Interface variants of a minibinder against HisH

The target was bacterial HisH, the glutaminase subunit of imidazole glycerol phosphate synthase. The modelled site spanned a patch of strands and the neighbouring loops and helices.

Target sequence: MANNPKIGIINHNFANLHSVKKALDYLNCPNKIINNPNDITKEIDGVILPGVGAFDAAIDSLQKSKFIDPIKYIVSAGTPILGVCLGMQLLFTNSEEGELKGLDLIKGNVTEIIKKDKDMKIPHMGWNSIKIKSNSILFTNIKVEEYFYFVHGYKCEPKDKSIITSSVTYGDEICSSIEYENIFATQFHPEKSGEIGLEIYKNFISRVSTK

Starting 66-residue minibinder: NKIIDELENMDPDKTTFKSLKDFLKKYGLPFLIDLHDQYVKRAGNESSEKDNIRILIDIFIDVLRL

A model of the two together, with the target as the first chain:
């Protein structure tokens, strides 16, 4: 079959899409910004759910744009999905940031980052290194001490800890990425992390190619 | 949000790492200057300067909106 997969980038109006699209374009990955859920078709081999901003605003936008059922359907059918930053948090059951239910594709909660001392700033923002916790598709060929760009005030707590593929120390140990079946997510922004961030997207594209 | 407006209207094709850093100095934004320097150090040589400028602008807007 074709080794040139097409990736849909979900536009729910609470995401910076251009950096993600530019990363995929640089990697020569066919891609489309999906403004209409009807464009989530069999011709889309994988999806990226990006996000910035408030949890409830993003969920409300997804509901009003009728994206929720199509996203859940393609994930249940085995289509790989990558959640990025807020997009990772949207995959979970609940968030302390908001009152609306998340997509509930990953059981667990999103909770506030707890300030541990007076010099610690919330939100966590800037470049920080991660620990890779297991064999990971997203971290193929990535060294342990590489730095990624973080900007978030809330953190994901999967119910099943075995899906955590990386963590970052910021006060506590924080889940920075997950992998579960065809569901992938990072709390950091690979599209804003320089050359190492491109490797994350390359590895996701490779996974999409072999599904 | 004059600073955000100016950032949103910057043409990445006419902006350099230096001119963007000078912009941050003009507005006295030392935290963003630090992020700029961190990014430039880690960006490597795989992306054009224009693409890196666009990414930096997005980062700065995101931070300023917090």
């Amino acid at each position: 079959m074709a080794n040139n997969p097409k990736i849909g980038i979900i536009n729910h109006n609470f995401a910076n899409l251009h950096s993600v699209k530019k990363a995929l374009d640089y990697l020569n990955c066919p891609n489309k910004i999906i403004n209409n859920p009807n464009d989530i078709t069999k011709e889309i081999d994988g999806v990226i759910l990006p996000g910035v901003g408030a949890f409830d605003a993003a969920i409300d936008s997804l509901q009003k744009s009728k994206f929720i059922d199509p996203i859940k359907y393609i994930v249940s059918a085995g289509t790989p999905i990558l959640g990025v930053c807020l997009g990772m948090q949207l995959l979970f059951t609940n968030s302390e940031e908001g009152e609306l239910k998340g997509l509930d594709l990953i059981k667990g909660n999103v909770t506030e980052i707890i300030k541990k001392d007076k010099d610690m700033k919330i939100p966590h923002m800037g470049w920080n290194s991660i620990k890779i916790k297991s064999n990971s598709i997203l971290f193929t060929n990535i060294k342990v001490e590489e730095y990624f760009y973080f900007v978030h005030g809330y953190k994901c707590e999967p119910k099943d800890k075995s899906i955590i593929t990386s963590s970052v120390t910021y006060g506590d140990e924080i889940c920075s990425s997950i992998e579960y079946e065809n569901i992938f997510a990072t709390q950091f922004h690979p599209e804003k992390s320089g050359e190492i961030g491109l490797e994350i997207y390359k590895n996701f594209i490779s996974r999409v190619s072999t599904k | 949000n004059k600073i955000i407006d100016e950032l949103e209207n910057m043409d990445p094709d006419k902006t350099t790492f230096k001119s963007l850093k000078d912009f941050l100095k003009k507005y006295g934004l030392p935290f963003l200057i630090d992020l700029h320097d961190q990014y430039v150090k880690r960006a490597g040589n795989e992306s054009s300067e224009k693409d890196n400028i666009r990414i930096l602008i997005d980062i700065f807007i995101d931070v300023l909106r917090l």

All structures and binding outcomes below were computed, and none was measured. Each design was made from, and compared with, the best design so far, called the template. Mutations always refer to the binder.

1. The first design carried L35A, in helix 3. The starting template had no reliable docked position, so the contacts of its residues were unknown. Following L35A, the complex showed about the same predicted binding. The variant could not be placed reliably either, and the template was kept.

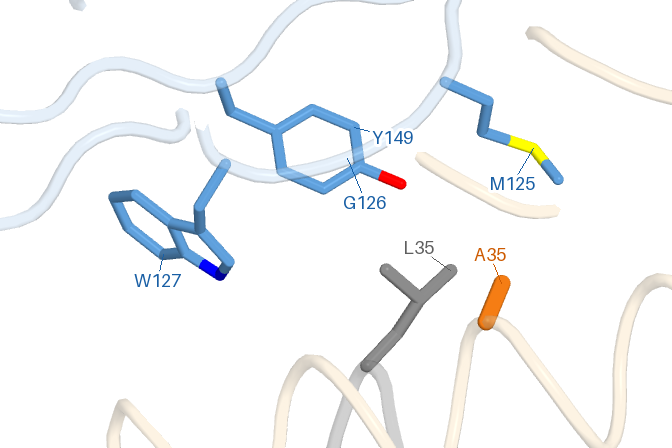
L35A, with the old side chain in gray, the new one in orange, and target M125, G126, W127 and Y149 in blue. Only one of the repeated predictions is pictured each time, with dashes for its possible hydrogen bonds; the description keeps to bonds found in a majority of the models.

2. D58Y replaced a helix 4 aspartate whose partners were undetermined. It appeared detrimental to predicted binding and was dropped. No clear binding mode emerged to show whether lost charge or added bulk was responsible.

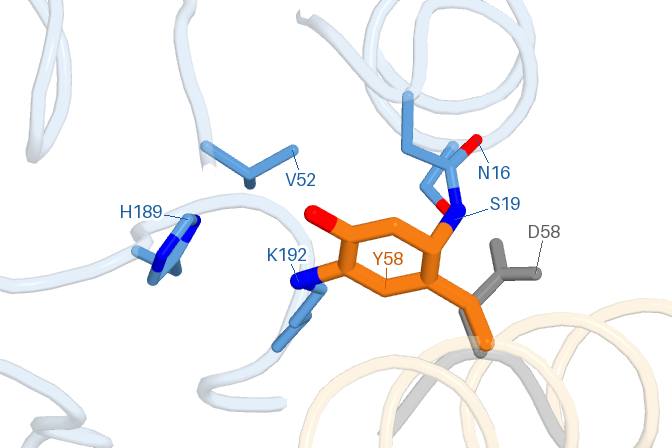
D58Y with target N16, S19, V52, H189 and K192.

3. R42G, in helix 3, was combined with E46R, in the following loop; neither original residue had assignable contacts. The model indicated that this pair would leave binding essentially untouched, and the template stayed. G42 only grazed target W127, and R46 target E195, probably too lightly to help.

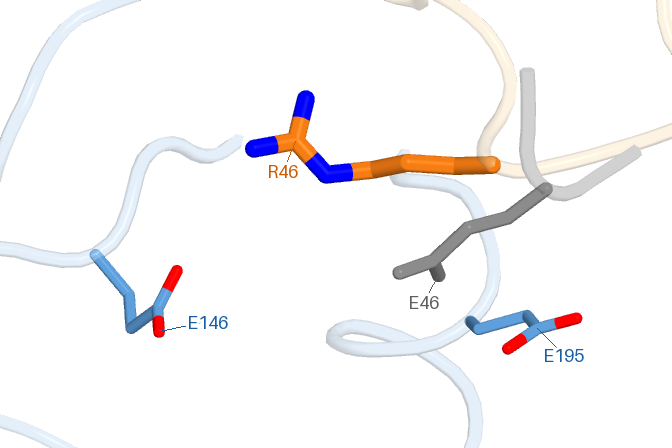
E46R with target E146 and E195, the old binder overlaid on the new pose.

4. The next change was N45Y, at a loop residue with no known partner. The computed hold on the target was neither tighter nor looser, and the mutation was not retained. Y45 made no persistent contact with the target, which may explain its neutrality.

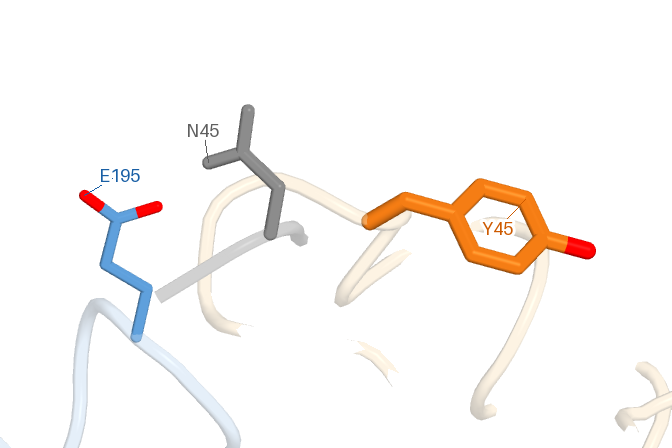
N45Y with target E195.

5. G44D and E46R altered two loop residues with unresolved contacts. With both swapped in, the design was predicted to bind much like the template, which was kept. R46 lay against target Y26 and formed a salt bridge with target E195, but D44 brought a negative charge against that same glutamate. Attraction and repulsion may have offset each other.

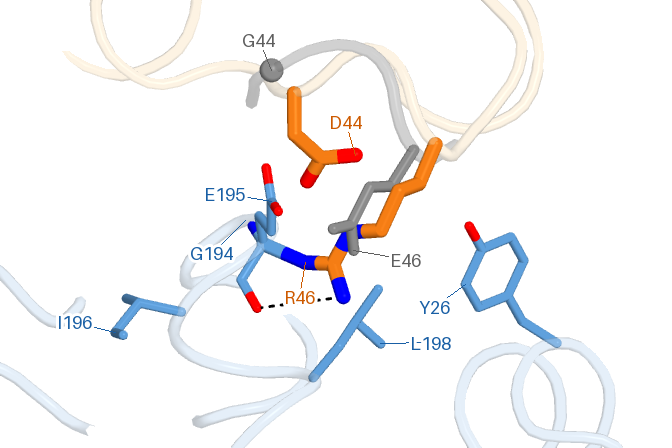
G44D and E46R with target Y26, G194, E195, I196 and L198.

6. A43R and G44M enlarged two small residues, both without defined contacts, where helix 3 met the loop. So edited, the binder was expected to bind about as strongly as before, and neither mutation was adopted. Its placement remained too uncertain to interpret.

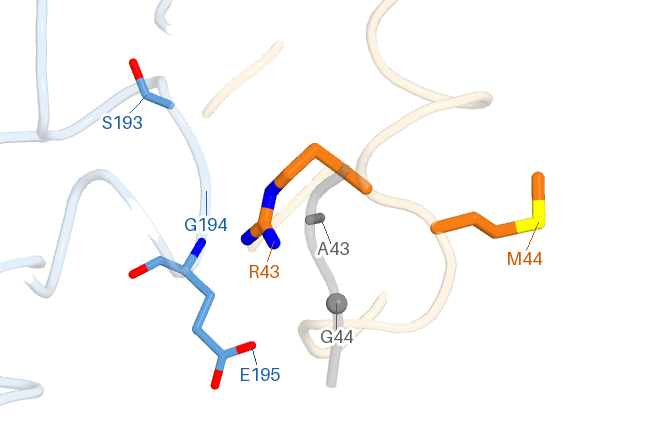
A43R and G44M with target S193, G194 and E195.

7. R42M removed a positive charge from helix 3, at a position whose partners in the template were unknown. Following this mutation, modelled binding was essentially unchanged, and the template stood. The complex again lacked a dependable geometry.

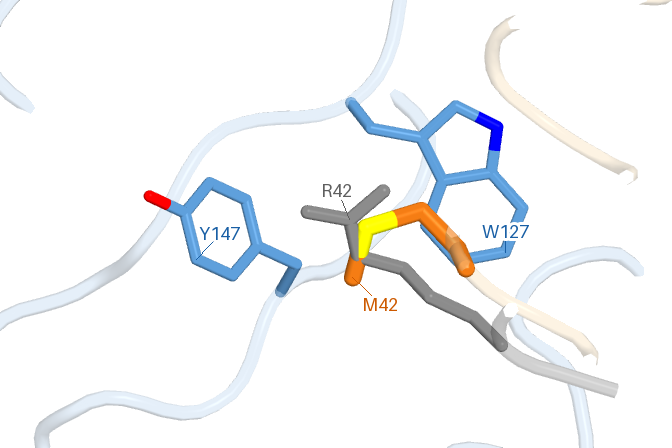
R42M with target W127 and Y147.

8. I55Y exchanged a helix 4 isoleucine, its contacts undefined, for a larger aromatic residue. The mutation appeared harmful to predicted binding and was discarded. The ring may have been too bulky, but no trustworthy contacts were available to support this.

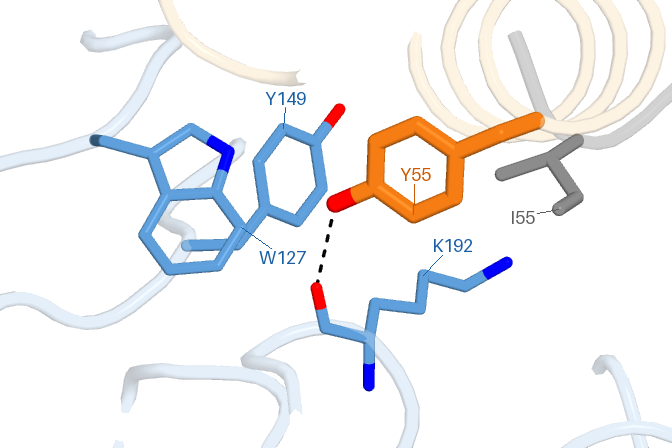
I55Y with target W127, Y149 and K192, the old binder overlaid on the new pose.

9. Y39I, in helix 3, and D58L, in helix 4, put aliphatic side chains at two positions without established partners. The model suggested that binding would be compromised, so the template was retained. The binding mode stayed unresolved. Both designs lacking D58 had now fared worse, hinting at a role for the aspartate, although Y39I could also have contributed.

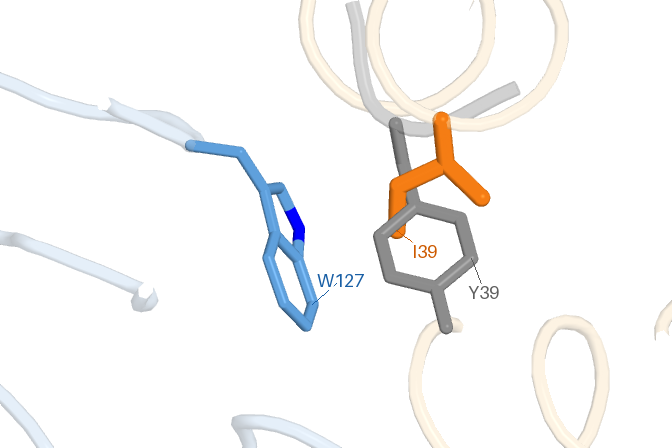
Y39I with target W127.

10. The change here was A43H, at the end of helix 3, where the alanine had no assignable contacts. The computed hold on the target was far tighter, and this design became the template. H43 nestled against target W127, S193 and G194, hydrogen bonding to W127 and to the S193 backbone. An imidazole ring can both donate and accept hydrogen bonds while offering a flat packing surface, a combination that probably anchored the binder in one orientation.

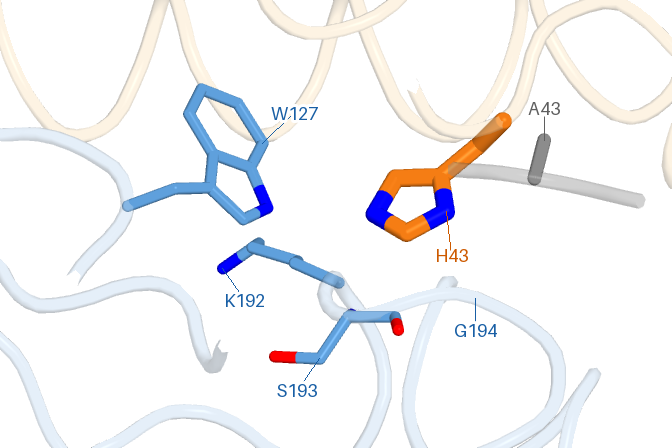
A43H with target W127, K192, S193 and G194.

11. R42M was applied to the new template, in which R42 rested against target W127 and Y147. With methionine swapped in, the design ended up a far weaker predicted binder and was set aside. M42 touched the same aromatic residues, but binder H43 lost its hydrogen bonds to target W127 and S193. The arginine may have helped hold the histidine in position, which would explain why the same mutation was neutral in design 7, before H43 was present.

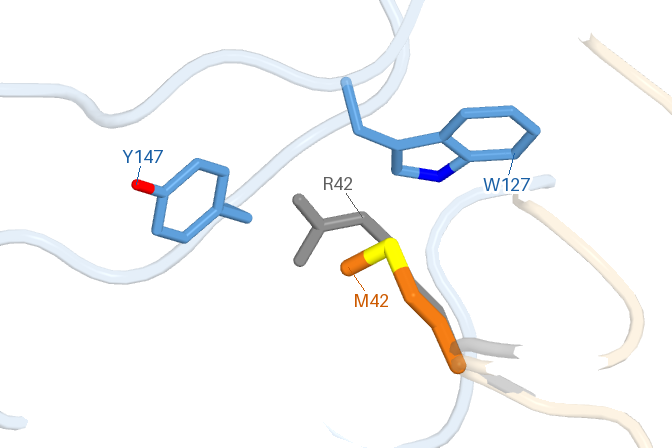
R42M with target W127 and Y147.

12. F31D and R54E introduced two acidic residues. F31, in helix 3, had made no lasting target contact, while R54, in helix 4, sat near the similarly charged target K22. So edited, the binder was expected to bind more strongly, and both mutations joined H43 in the template. D31 formed a salt bridge with target K121, and E54 formed one with target K22. Binder E54 and D58 also gained packing against target H18. Better charge matching was the likely cause, though neither mutation was tested alone.

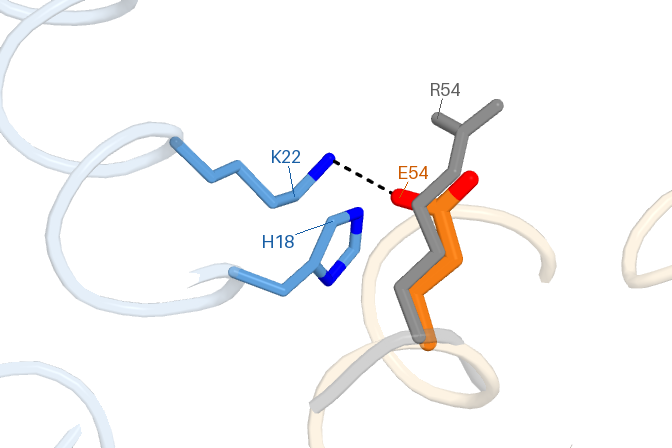
R54E with target H18 and K22.

13. H43P was paired with D58E. H43 had hydrogen bonded to target W127 and S193, and D58 to target N16, H18 and S19. Following these mutations, the complex showed severely impaired predicted binding, and the template was kept. P43 had no stable contact with the target, and E58 still reached target N16 and S19 but not H18. Binder R42 also lost its packing against target Y147, and binder E46 its hydrogen bond to the target E195 backbone. Proline cannot reproduce the histidine's bonds and may have distorted the helix, while glutamate may have been too long. Their shares of the loss could not be separated.

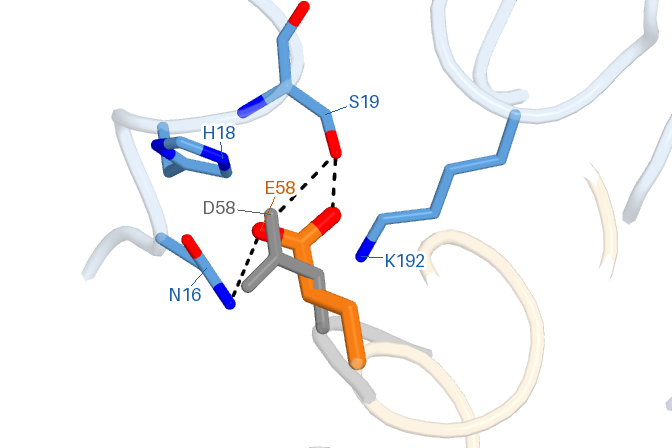
D58E with target N16, H18, S19 and K192.

14. D31S and R42K changed, respectively, the aspartate paired with target K121 and the arginine lying against target W127 and Y147. Together they appeared detrimental to modelled binding and were not carried forward. S31 no longer engaged the target, whereas K42 kept both aromatic contacts. The missing salt bridge was a plausible cause, but lysine may also have been an imperfect substitute for arginine.

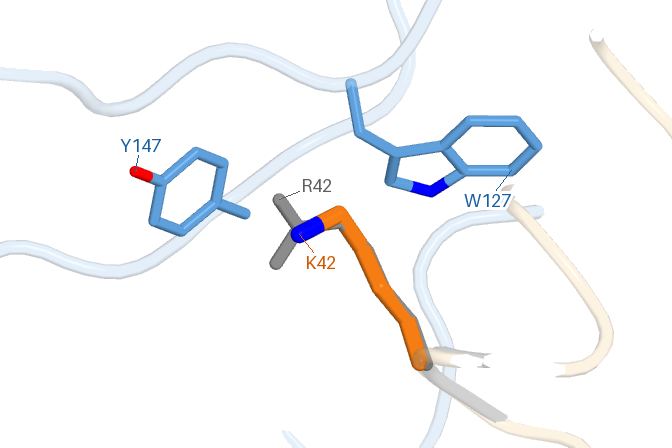
R42K with target W127 and Y147.

15. L35W enlarged a helix 3 leucine that sat against target M125 and Y149. The model indicated that binding would be heavily compromised, and the leucine was retained. W35 additionally reached target G126 and W127, yet binder Q38 lost its hydrogen bond to the W127 backbone, and binder H43 lost its bonds to target W127 and S193. The bulky indole probably shifted the helix away from the position those bonds required.

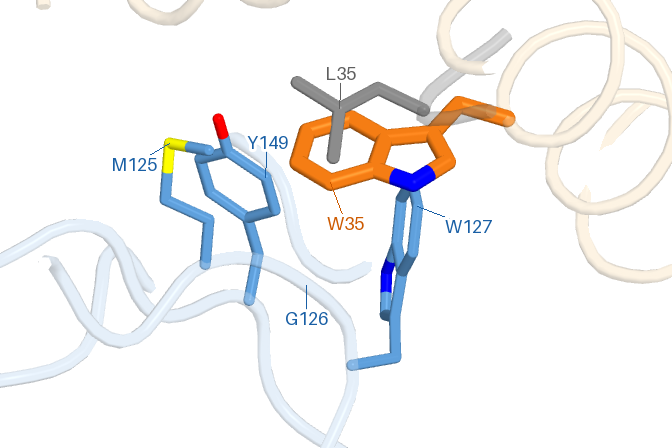
L35W with target M125, G126, W127 and Y149.

16. The change was H43N, replacing the ring that contacted target W127, S193 and G194 with a smaller amide. The computed hold on the target was looser, and the template stayed. N43 only brushed target W127, K192, S193 and G194, and new packing between binder D31 and target M125 did not compensate. Polarity alone seemed insufficient without the reach and shape of histidine.

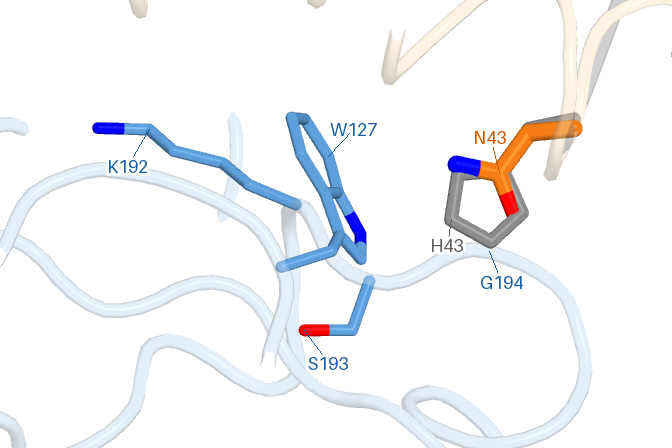
H43N with target W127, K192, S193 and G194.

The best design overall was design 12, carrying F31D, A43H and R54E. It had a confidently modelled interface and was predicted to bind far better than the start.

Final sequence: NKIIDELENMDPDKTTFKSLKDFLKKYGLPDLIDLHDQYVKRHGNESSEKDNIEILIDIFIDVLRL

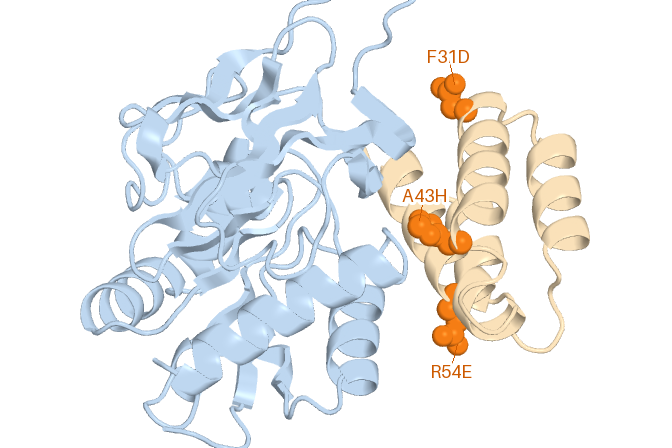
The whole final complex, with the target in pale blue, the binder in pale orange, and side chains that differ from the start as orange spheres.

The predictions favored a binder that gripped HisH with helices 3 and 4. Histidine at position 43 had the clearest support, bonding to target W127 and the S193 backbone. Binder Q38, Y39 and R42 gathered around the same tryptophan, with arginine preferred over methionine at 42 once H43 was present. Medium-sized aliphatic residues supplied further packing: L35 against target M125 and Y149, I55 against target K192, and the unvaried I59 and V63 nearby.

The favored design also met the target's lysines with acids: binder D31 at target K121, D51 and E54 at target K22, and D62 at target K192, although D51 and D62 were never varied. A short aspartate at 58 suited the polar patch of target N16, H18 and S19. The predictions argued against bulky aromatics at 35, 55 or 58, against replacing H43 or disturbing its hydrogen bonds, and, less conclusively, against a positive charge facing target K22.